Nanobody substitutions against a bacterial DUF924 domain-containing protein

The target is a DUF924 domain-containing protein from Bacteria.

Target sequence: MNNTIEAILTFWFGELDEHGYAAEERNKLWFQGGAATDAAIRTQFGAVHKQAQQGELDHWAGQPRGRLALIIVLDQFSRNIFRGSGAAFSGDSKALELCQEGLRLQHDLQLAPSEQVFFYLPLEHSENLADQKRCVELYTKLRDAAPPAYRKRAQSNLDYAVKHQEIIEQFGRFPHRNKALGRTSTEQEQRYLETATTFGQ

Starting nanobody (VHH), numbered sequentially along the chain: QVQLVESGGGLVQAGDSLRLSCAASGRTYYIDAMGWFRQAPGKERERVASINLDTGSTDYADSVKGRFTISRDNAKRTLYLQMNTLKPEDTAVYYCAAKDFFLDIYWGQGTQVTVSS

Folding the sequences together gives this model.
């Protein structure tokens, strides 16, 4: 068992319950963000993140848990380490490839429900509409299969996937990334971004 | 998905200071701006102060410039409004607001500030 793979997964998920769900408190780690979380990830996983970006850990993808760990490092830890910079998105293309290959190999089906959420998350971050639709389909299946106690969480994940798809349907890309990526916003995107800045006033 | 809870309102006299707090919880990762709004009886809700969470840039309504200061404690996920030199016309329900990059706006339930002469 690869000690580093298991360290990443234990850090991100903690102990899963008997139904394969992480403790509710993990939502703070995952979705609230914060300087303390970012610092912890830089300190504990900065070196492994650099290795992942350089292709030195590609062999992890030979197994479902290794593929998941590599996806989390490239998709999630990049965002924690490079918050506020276009570099936060630098791992997205590789994480997406790992996700798509993993789907073809059915690696996701060997993972617990909370783990599957992050296995699919690169699809939610894709600027390709087909990937967005696939993400919504997969999160719909997770919501439909969730026991009653977990259905609200699963619904929340699906709601955010739908919100991401709607942006891609409207613009074909995420306008909020334009500045960080050096992309010129269209007039339609500029109006969208101005509304976000003014609170609609 | 995002919950905002204000505190720190109350009854004070003109010239006093008061500090409002807003605790944010839930799925706050996508929040890119926060602000304070107020609504006086019989008036429309107006923006008081806002802060861009990516840049730290702040903006204030003309009526409060120099008297009010917006700030944030990232470690505690708390937004503050320091209100100095309060006037009777500052009497209102004060609302914390947050916005995400989906353009969804989340509102707190409000806290009453009453400034007596």
């Amino acid at each position: 068992m690869n000690n580093t793979i298991e360290a990443i997964l234990t850090f991100w998920f903690g102990e899963l319950d008997e139904h394969g769900y992480a403790a509710e408190e993990r939502n703070k780690l995952w979705f609230q963000g914060g300087a303390a979380t970012d610092a912890a990830i830089r300190t504990q996983f900065g070196a492994v993140h650099k290795q992942a970006q350089q292709g030195e850990l590609d062999h992890w993808a030979g197994q479902p848990r290794g593929r998941l760990a590599l996806i989390i490092v490239l998709d999630q830890f990049s965002r924690n380490i490079f918050r506020g910079s276009g570099a936060a998105f630098s791992g997205d293309s590789k994480a997406l490839e790992l996700c798509q290959e993993g789907l073809r190999l059915q690696h996701d089906l060997q993972l617990a429900p909370s783990e599957q959420v992050f296995f699919y998350l690169p699809l939610e971050h894709s600027e390709n509409l087909a990937d967005q639709k696939r993400c919504v389909e997969l999160y719909t299946k997770l919501r439909d299969a969730a026991p009653p106690a977990y259905r609200k969480r699963a619904q929340s994940n699906l709601d955010y996937a739908v919100k991401h798809q709607e942006i891609i349907e409207q613009f074909g890309r995420f306008p909020h990334r334009n500045k960080a990526l050096g992309r010129t916003s269209t007039e339609q995107e500029q109006r969208y971004l101005e509304t976000a800045t003014t609170f609609g006033q | 998905q995002v919950q905002l809870v204000e505190s720190g309102g109350g009854l004070v006299q003109a010239g006093d200071s008061l500090r409002l707090s807003c605790a944010a919880s839930g799925r706050t990762y996508y929040i890119d701006a926060m602000g304070w709004f107020r609504q006086a009886p019989g008036k429309e809700r107006e923006r008081v102060a806002s802060i861009n969470l990516d840049t730290g840039s702040t903006d204030y309504a003309d009526s409060v410039k120099g008297r009010f200061t917006i700030s944030r404690d990232n470690a505690k996920r708390t937004l503050y409004l320091q209100m100095n030199t309060l006037k009777p016309e500052d009497t209102a329900v004060y609302y914390c607001a947050a916005k995400d990059f989906f353009l969804d706006i989340y509102w707190g339930q409000g806290t009453q500030v009453t400034v007596s002469s």

The structures and binding effects described here are computed predictions, and none has been measured.

The first candidate combines A33H and F102L. The binder's Ala33 packs on target Phe199, and its Phe102 on target Tyr160, Lys163, His164 and Ile167. The interaction is predicted to suffer. His33 adds target Gln201, and Leu102 keeps all four partners, but neighbouring Phe101 loses its contacts with target Ile167 and Tyr192. The smaller leucine may let CDR3 settle differently, though either substitution could be responsible.

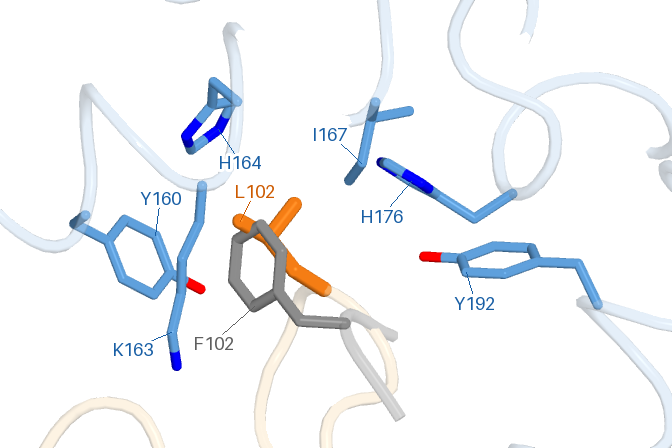
F102L near target Tyr160, Lys163, His164 and Ile167, with the old side chain gray, the new one orange and target residues blue. Each close-up shows one of several predicted models, with close polar atoms joined by dashes; a bond that most other predictions lack is treated as absent in the text.

T28E and M34L both fall in CDR1, where Thr28 shares a backbone hydrogen bond with target Phe31 and Met34 grazes target Phe199. For this binder, the pair is expected to hinder binding. The pose shifts, Glu28 finds no lasting partner, and binder Arg27 leaves Phe31. Leu34 remains marginal, so disturbance around position 28 is a plausible cause.

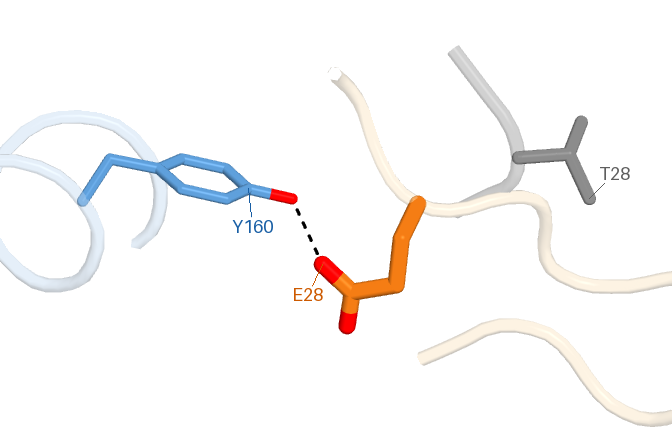
T28E and target Tyr160, with the old binder laid onto the new pose.

G26N replaces a CDR1 glycine that just brushes target Gln32. The variant brings a large loss in predicted affinity. No reliable pose emerges, perhaps because asparagine crowds the loop or changes its bend.

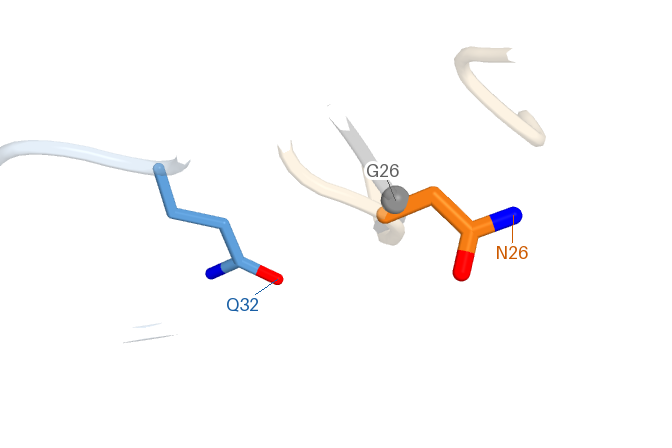
G26N near target Gln32, with the variant laid onto the earlier design's pose.

Y29Q changes a CDR1 tyrosine that packs on target Phe31 and pairs with its backbone. The modelled interaction benefits, making this the best design so far. Gln29 preserves both contacts, while binder Gly26 gains a backbone hydrogen bond to target Gln32 and framework Arg77 packs on that residue. A slimmer side chain may let the loop sit closer.

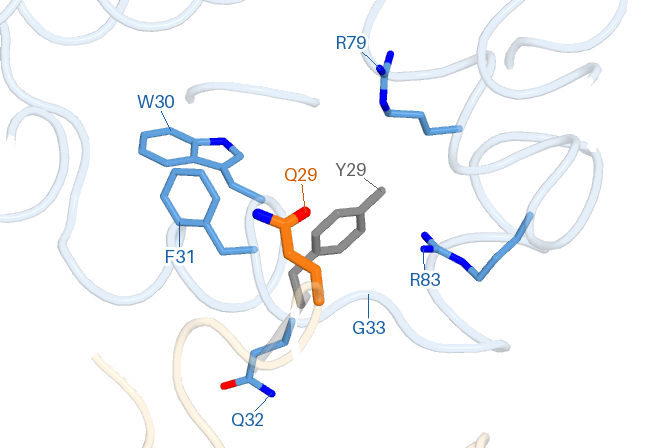
Y29Q among target Trp30, Phe31, Gln32 and Gly33.

The next candidate adds G26A and Y30F. Binder Gly26 bonds to target Gln32, and Tyr30 packs on target Tyr160 and His164. Together they are predicted to hinder binding. Both new residues keep those contacts, but binder Thr28 loses a hydrogen bond to the Gln32 backbone. The added methyl may nudge the loop, or the tyrosine hydroxyl may be missed.

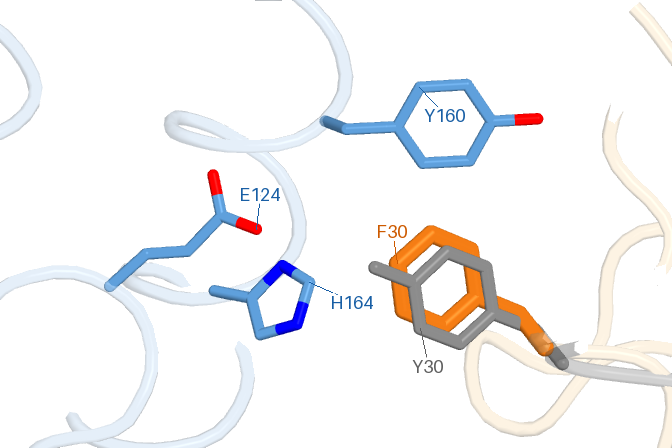
Y30F near target Glu124, Tyr160 and His164.

R27L and K99W replace two basic residues. In CDR1, Arg27 packs on target Phe31 and Tyr160 and hydrogen-bonds to Asn157; in CDR3, Lys99 lies against target Ala196 and Phe199. Predicted affinity falls sharply, and no dependable pose is found. Leucine cannot reproduce arginine's hydrogen bonding and tryptophan may be too bulky, but their effects cannot be separated.

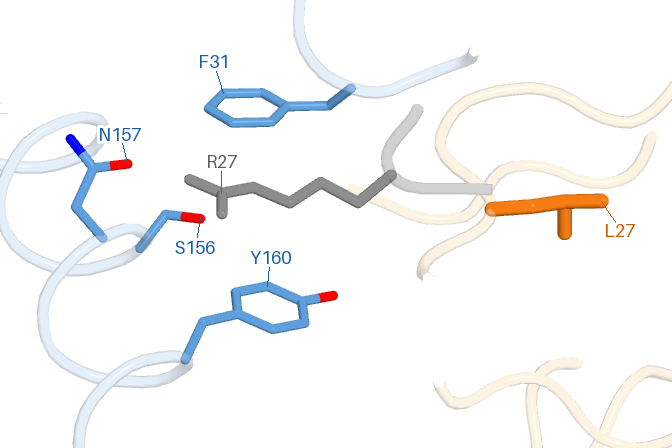
R27L near target Phe31, Asn157 and Tyr160, with the variant laid onto the earlier design's pose.

F102M and D104W alter CDR3, where Phe102 covers target Tyr160, Lys163, His164 and Ile167, and Asp104 forms a salt bridge with Lys163. The computed interaction suffers badly. Met102 loses Tyr160, and Trp104 merely packs on Lys163. Binder Asp100 takes over the salt bridge, which apparently cannot make up for losing the original ring and charge arrangement.

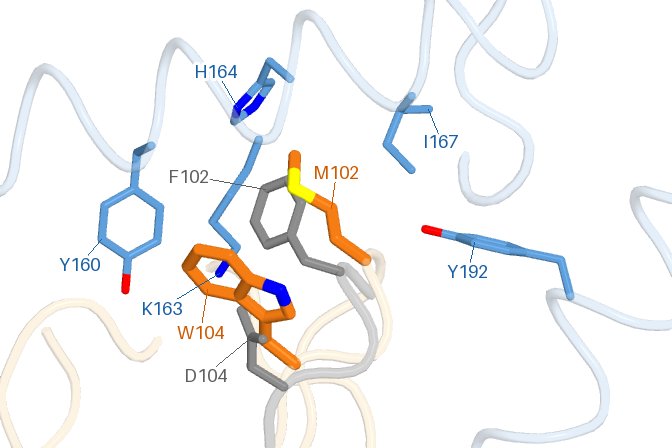
F102M and D104W near target Tyr160, Lys163, His164 and Ile167.

I105T changes a CDR3 isoleucine that packs on target Phe199. It is predicted to help binding and joins Y29Q in the best design so far. Thr105 hardly reaches Phe199, but binder Asp32 and Ala33 now pack on target Thr197, and Lys99 bonds to the backbone of target Thr195. Less bulk may let the target's C-terminal stretch settle against the binder.

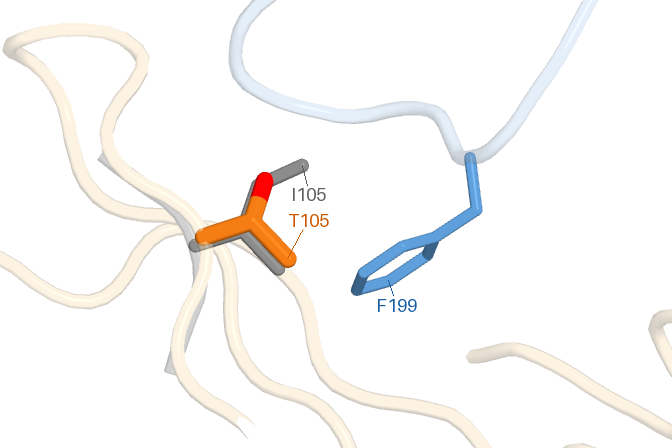
I105T beside target Phe199.

T28G removes a CDR1 side chain that now only skims target Phe31 and Gln32. The result is a large predicted affinity loss, with no trustworthy pose. Such light contacts do not explain it; the branched threonine may hold the loop in shape, which would also fit the shift seen with glutamate.

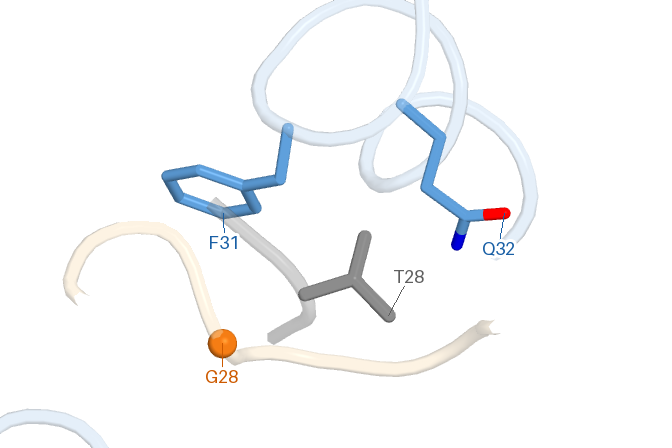
T28G near target Phe31 and Gln32.

F101H and F102Y make two CDR3 rings more polar. Phe101 packs on target Ile167, His176 and Tyr192, and Phe102 on the patch from Tyr160 to Ile167. The interaction is predicted to suffer. His101 and Tyr102 gain hydrogen bonds to target His176 and His164 respectively, but His101 stops packing on Ile167 and Tyr192, and binder Lys99 loses its bonds to the target backbone. The new polar contacts seem not to repay these losses.

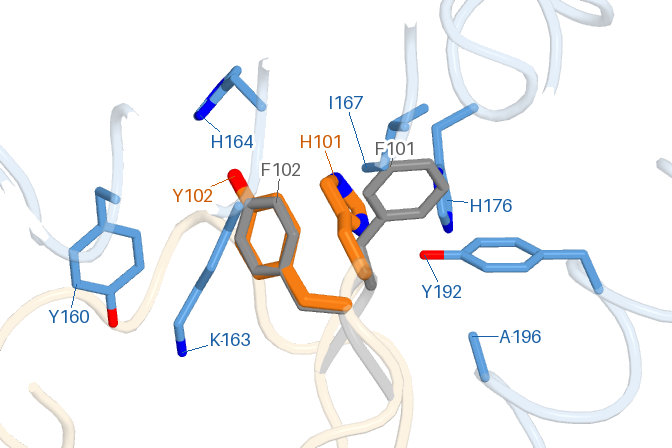
F101H and F102Y near target His164, Ile167, His176 and Tyr192.

Q29D revisits the CDR1 residue that packs on target Phe31 and pairs with its backbone. The substitution is expected to hinder binding. Asp29 keeps both contacts, yet binder Arg27 loses its bond to target Asn157, and Lys99 its bonds to Thr195 and Thr198. A short, charged side chain may suit this aromatic neighbour less than neutral glutamine does.

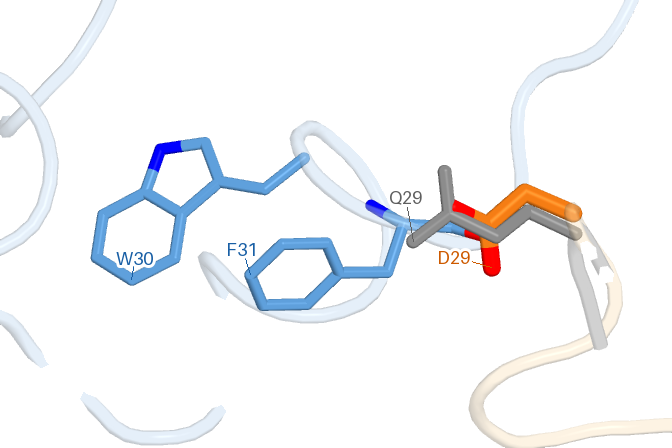
Q29D beside target Trp30 and Phe31.

D100E lengthens a CDR3 residue that scarcely meets target Ala196. The variant shows a loss in predicted affinity. Glu100 hydrogen-bonds to target Tyr160 and forms a salt bridge with Lys163, but binder Lys99 again loses both backbone partners and Phe101 stops packing on target Tyr192. Reaching the new partners may pull CDR3 out of place.

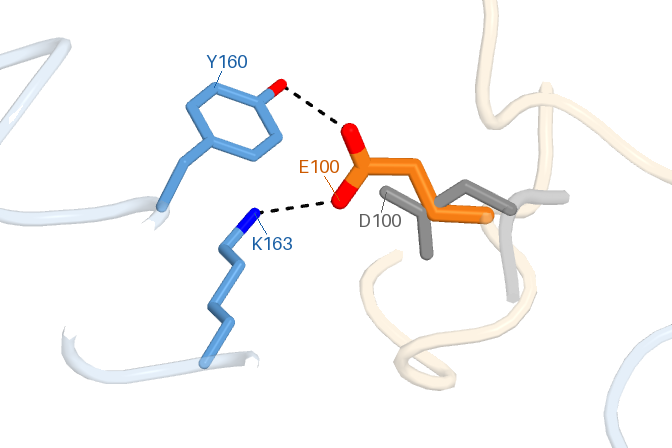
D100E near target Tyr160 and Lys163.

R27M replaces the CDR1 arginine that packs on target Phe31 and Tyr160 and now hydrogen-bonds to Ser156 and Asn157. The modelled interaction suffers. Met27 keeps none of these contacts and only grazes target Gln32. As with leucine, a hydrophobic chain seems a poor stand-in for a guanidinium group that can both lie against rings and donate hydrogen bonds.

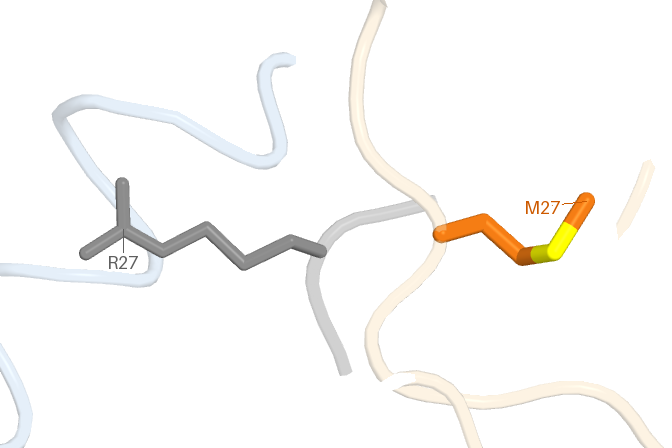
R27M with the old binder laid onto the new pose, and no target residue close enough to be drawn.

K99P changes the CDR3 lysine that bonds to the backbone of target Thr195 and Thr198 and packs on Ala196 and Phe199. It is predicted to hinder binding severely. Pro99 keeps the packing but cannot donate hydrogen bonds, and binder Asp32, Ala33 and Asn52 also lose contacts nearby. Lysine probably pins this target segment, though proline may distort the loop too.

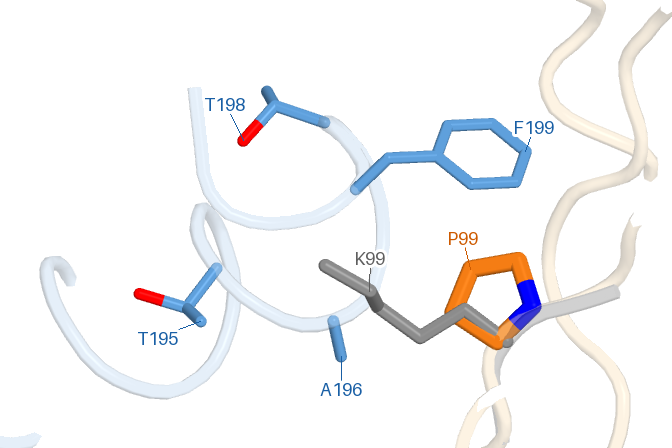
K99P near target Thr195, Ala196, Thr198 and Phe199.

Y30S and D32E come together in CDR1, where Tyr30 packs on target Tyr160 and His164, and Asp32 on target Thr197. Predicted affinity drops. Glu32 extends to target Ala196, but Ser30 makes no persistent contact. Losing the aromatic ring is the likelier cause, although it is not tested alone.

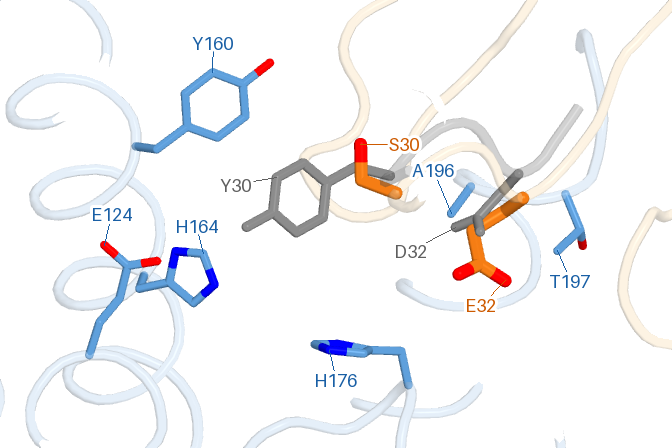
Y30S and D32E near target Tyr160, His164, Ala196 and Thr197.

D32A and D54L remove two negative charges. Asp32 in CDR1 packs on target Thr197, and Asp54 in CDR2 lightly touches target Lys179. The interaction is predicted to benefit, and both enter the best design so far. Ala32 packs on Ala196 and Thr197, while Leu54 packs on Lys179 and Thr197 and bonds to Lys179 through its backbone. Binder Asn52 gains a hydrogen bond to Thr197, and Phe101 trades packing on target Ile167 and Tyr192 for Leu193. Nonpolar side chains are probably easier to bury here, but neither substitution can take sole credit.

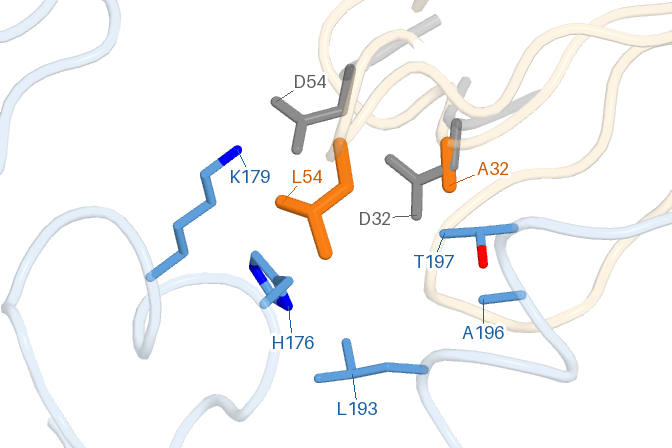
D32A and D54L near target Lys179, Ala196 and Thr197.

Y30K and S50L replace the CDR1 tyrosine on target Tyr160 and His164 and a CDR2 serine on target Phe199. For this binder, the pair is expected to hinder binding greatly. Lys30 hydrogen-bonds to His164 but gives up the ring's packing. Leu50 adds target Thr197, while binder Asn52 loses its bond there and Gly26 its bond to target Gln32. The missing ring, crowding by leucine, or both may be responsible.

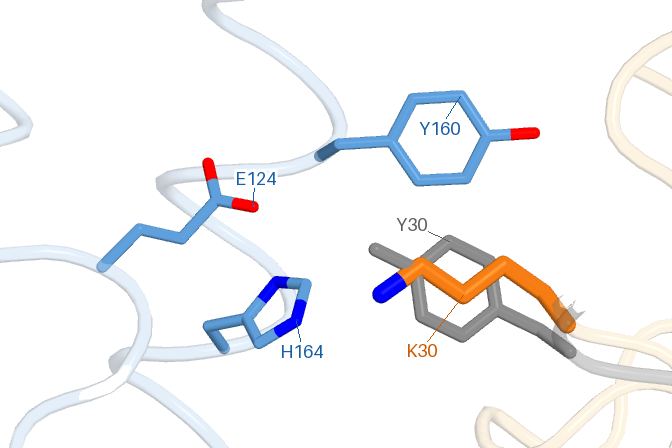
Y30K near target Glu124, Tyr160 and His164.

The best design overall carries Y29Q, D32A, D54L and I105T. It is predicted to bind far better than the starting nanobody, with a confidently modelled interface.

Final sequence: QVQLVESGGGLVQAGDSLRLSCAASGRTQYIAAMGWFRQAPGKERERVASINLLTGSTDYADSVKGRFTISRDNAKRTLYLQMNTLKPEDTAVYYCAAKDFFLDTYWGQGTQVTVSS

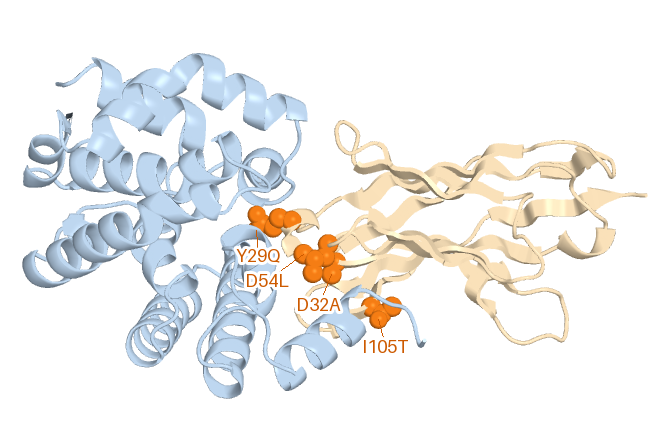
The final complex, with the target pale blue, the binder pale orange and side chains that differ from the start as orange spheres.

The predictions favor a binder that holds three parts of this target. At the Phe31 and Gln32 loop, they favor keeping binder Gly26 and Thr28, a neutral glutamine at 29, and Arg27 reaching across to target Asn157 and Tyr160. On the helical face from Tyr160 to Ile167, they favor aromatic Tyr30 and Phe102, with acidic Asp104 opposite target Lys163, although these three were only changed in pairs.

Along target Tyr192 to Phe199, the predictions favor hydrophobic Phe101 and Leu103 (the latter never varied), and Lys99 donating hydrogen bonds to the target backbone. A modest threonine suits binder position 105, and alanine at 32 with leucine at 54 suits the surface around target Thr197 and Lys179. They disfavor stripping the aromatic rings, replacing Arg27 or Lys99 with nonpolar residues, and adding polar contacts at the expense of existing packing or Lys99's hydrogen bonds.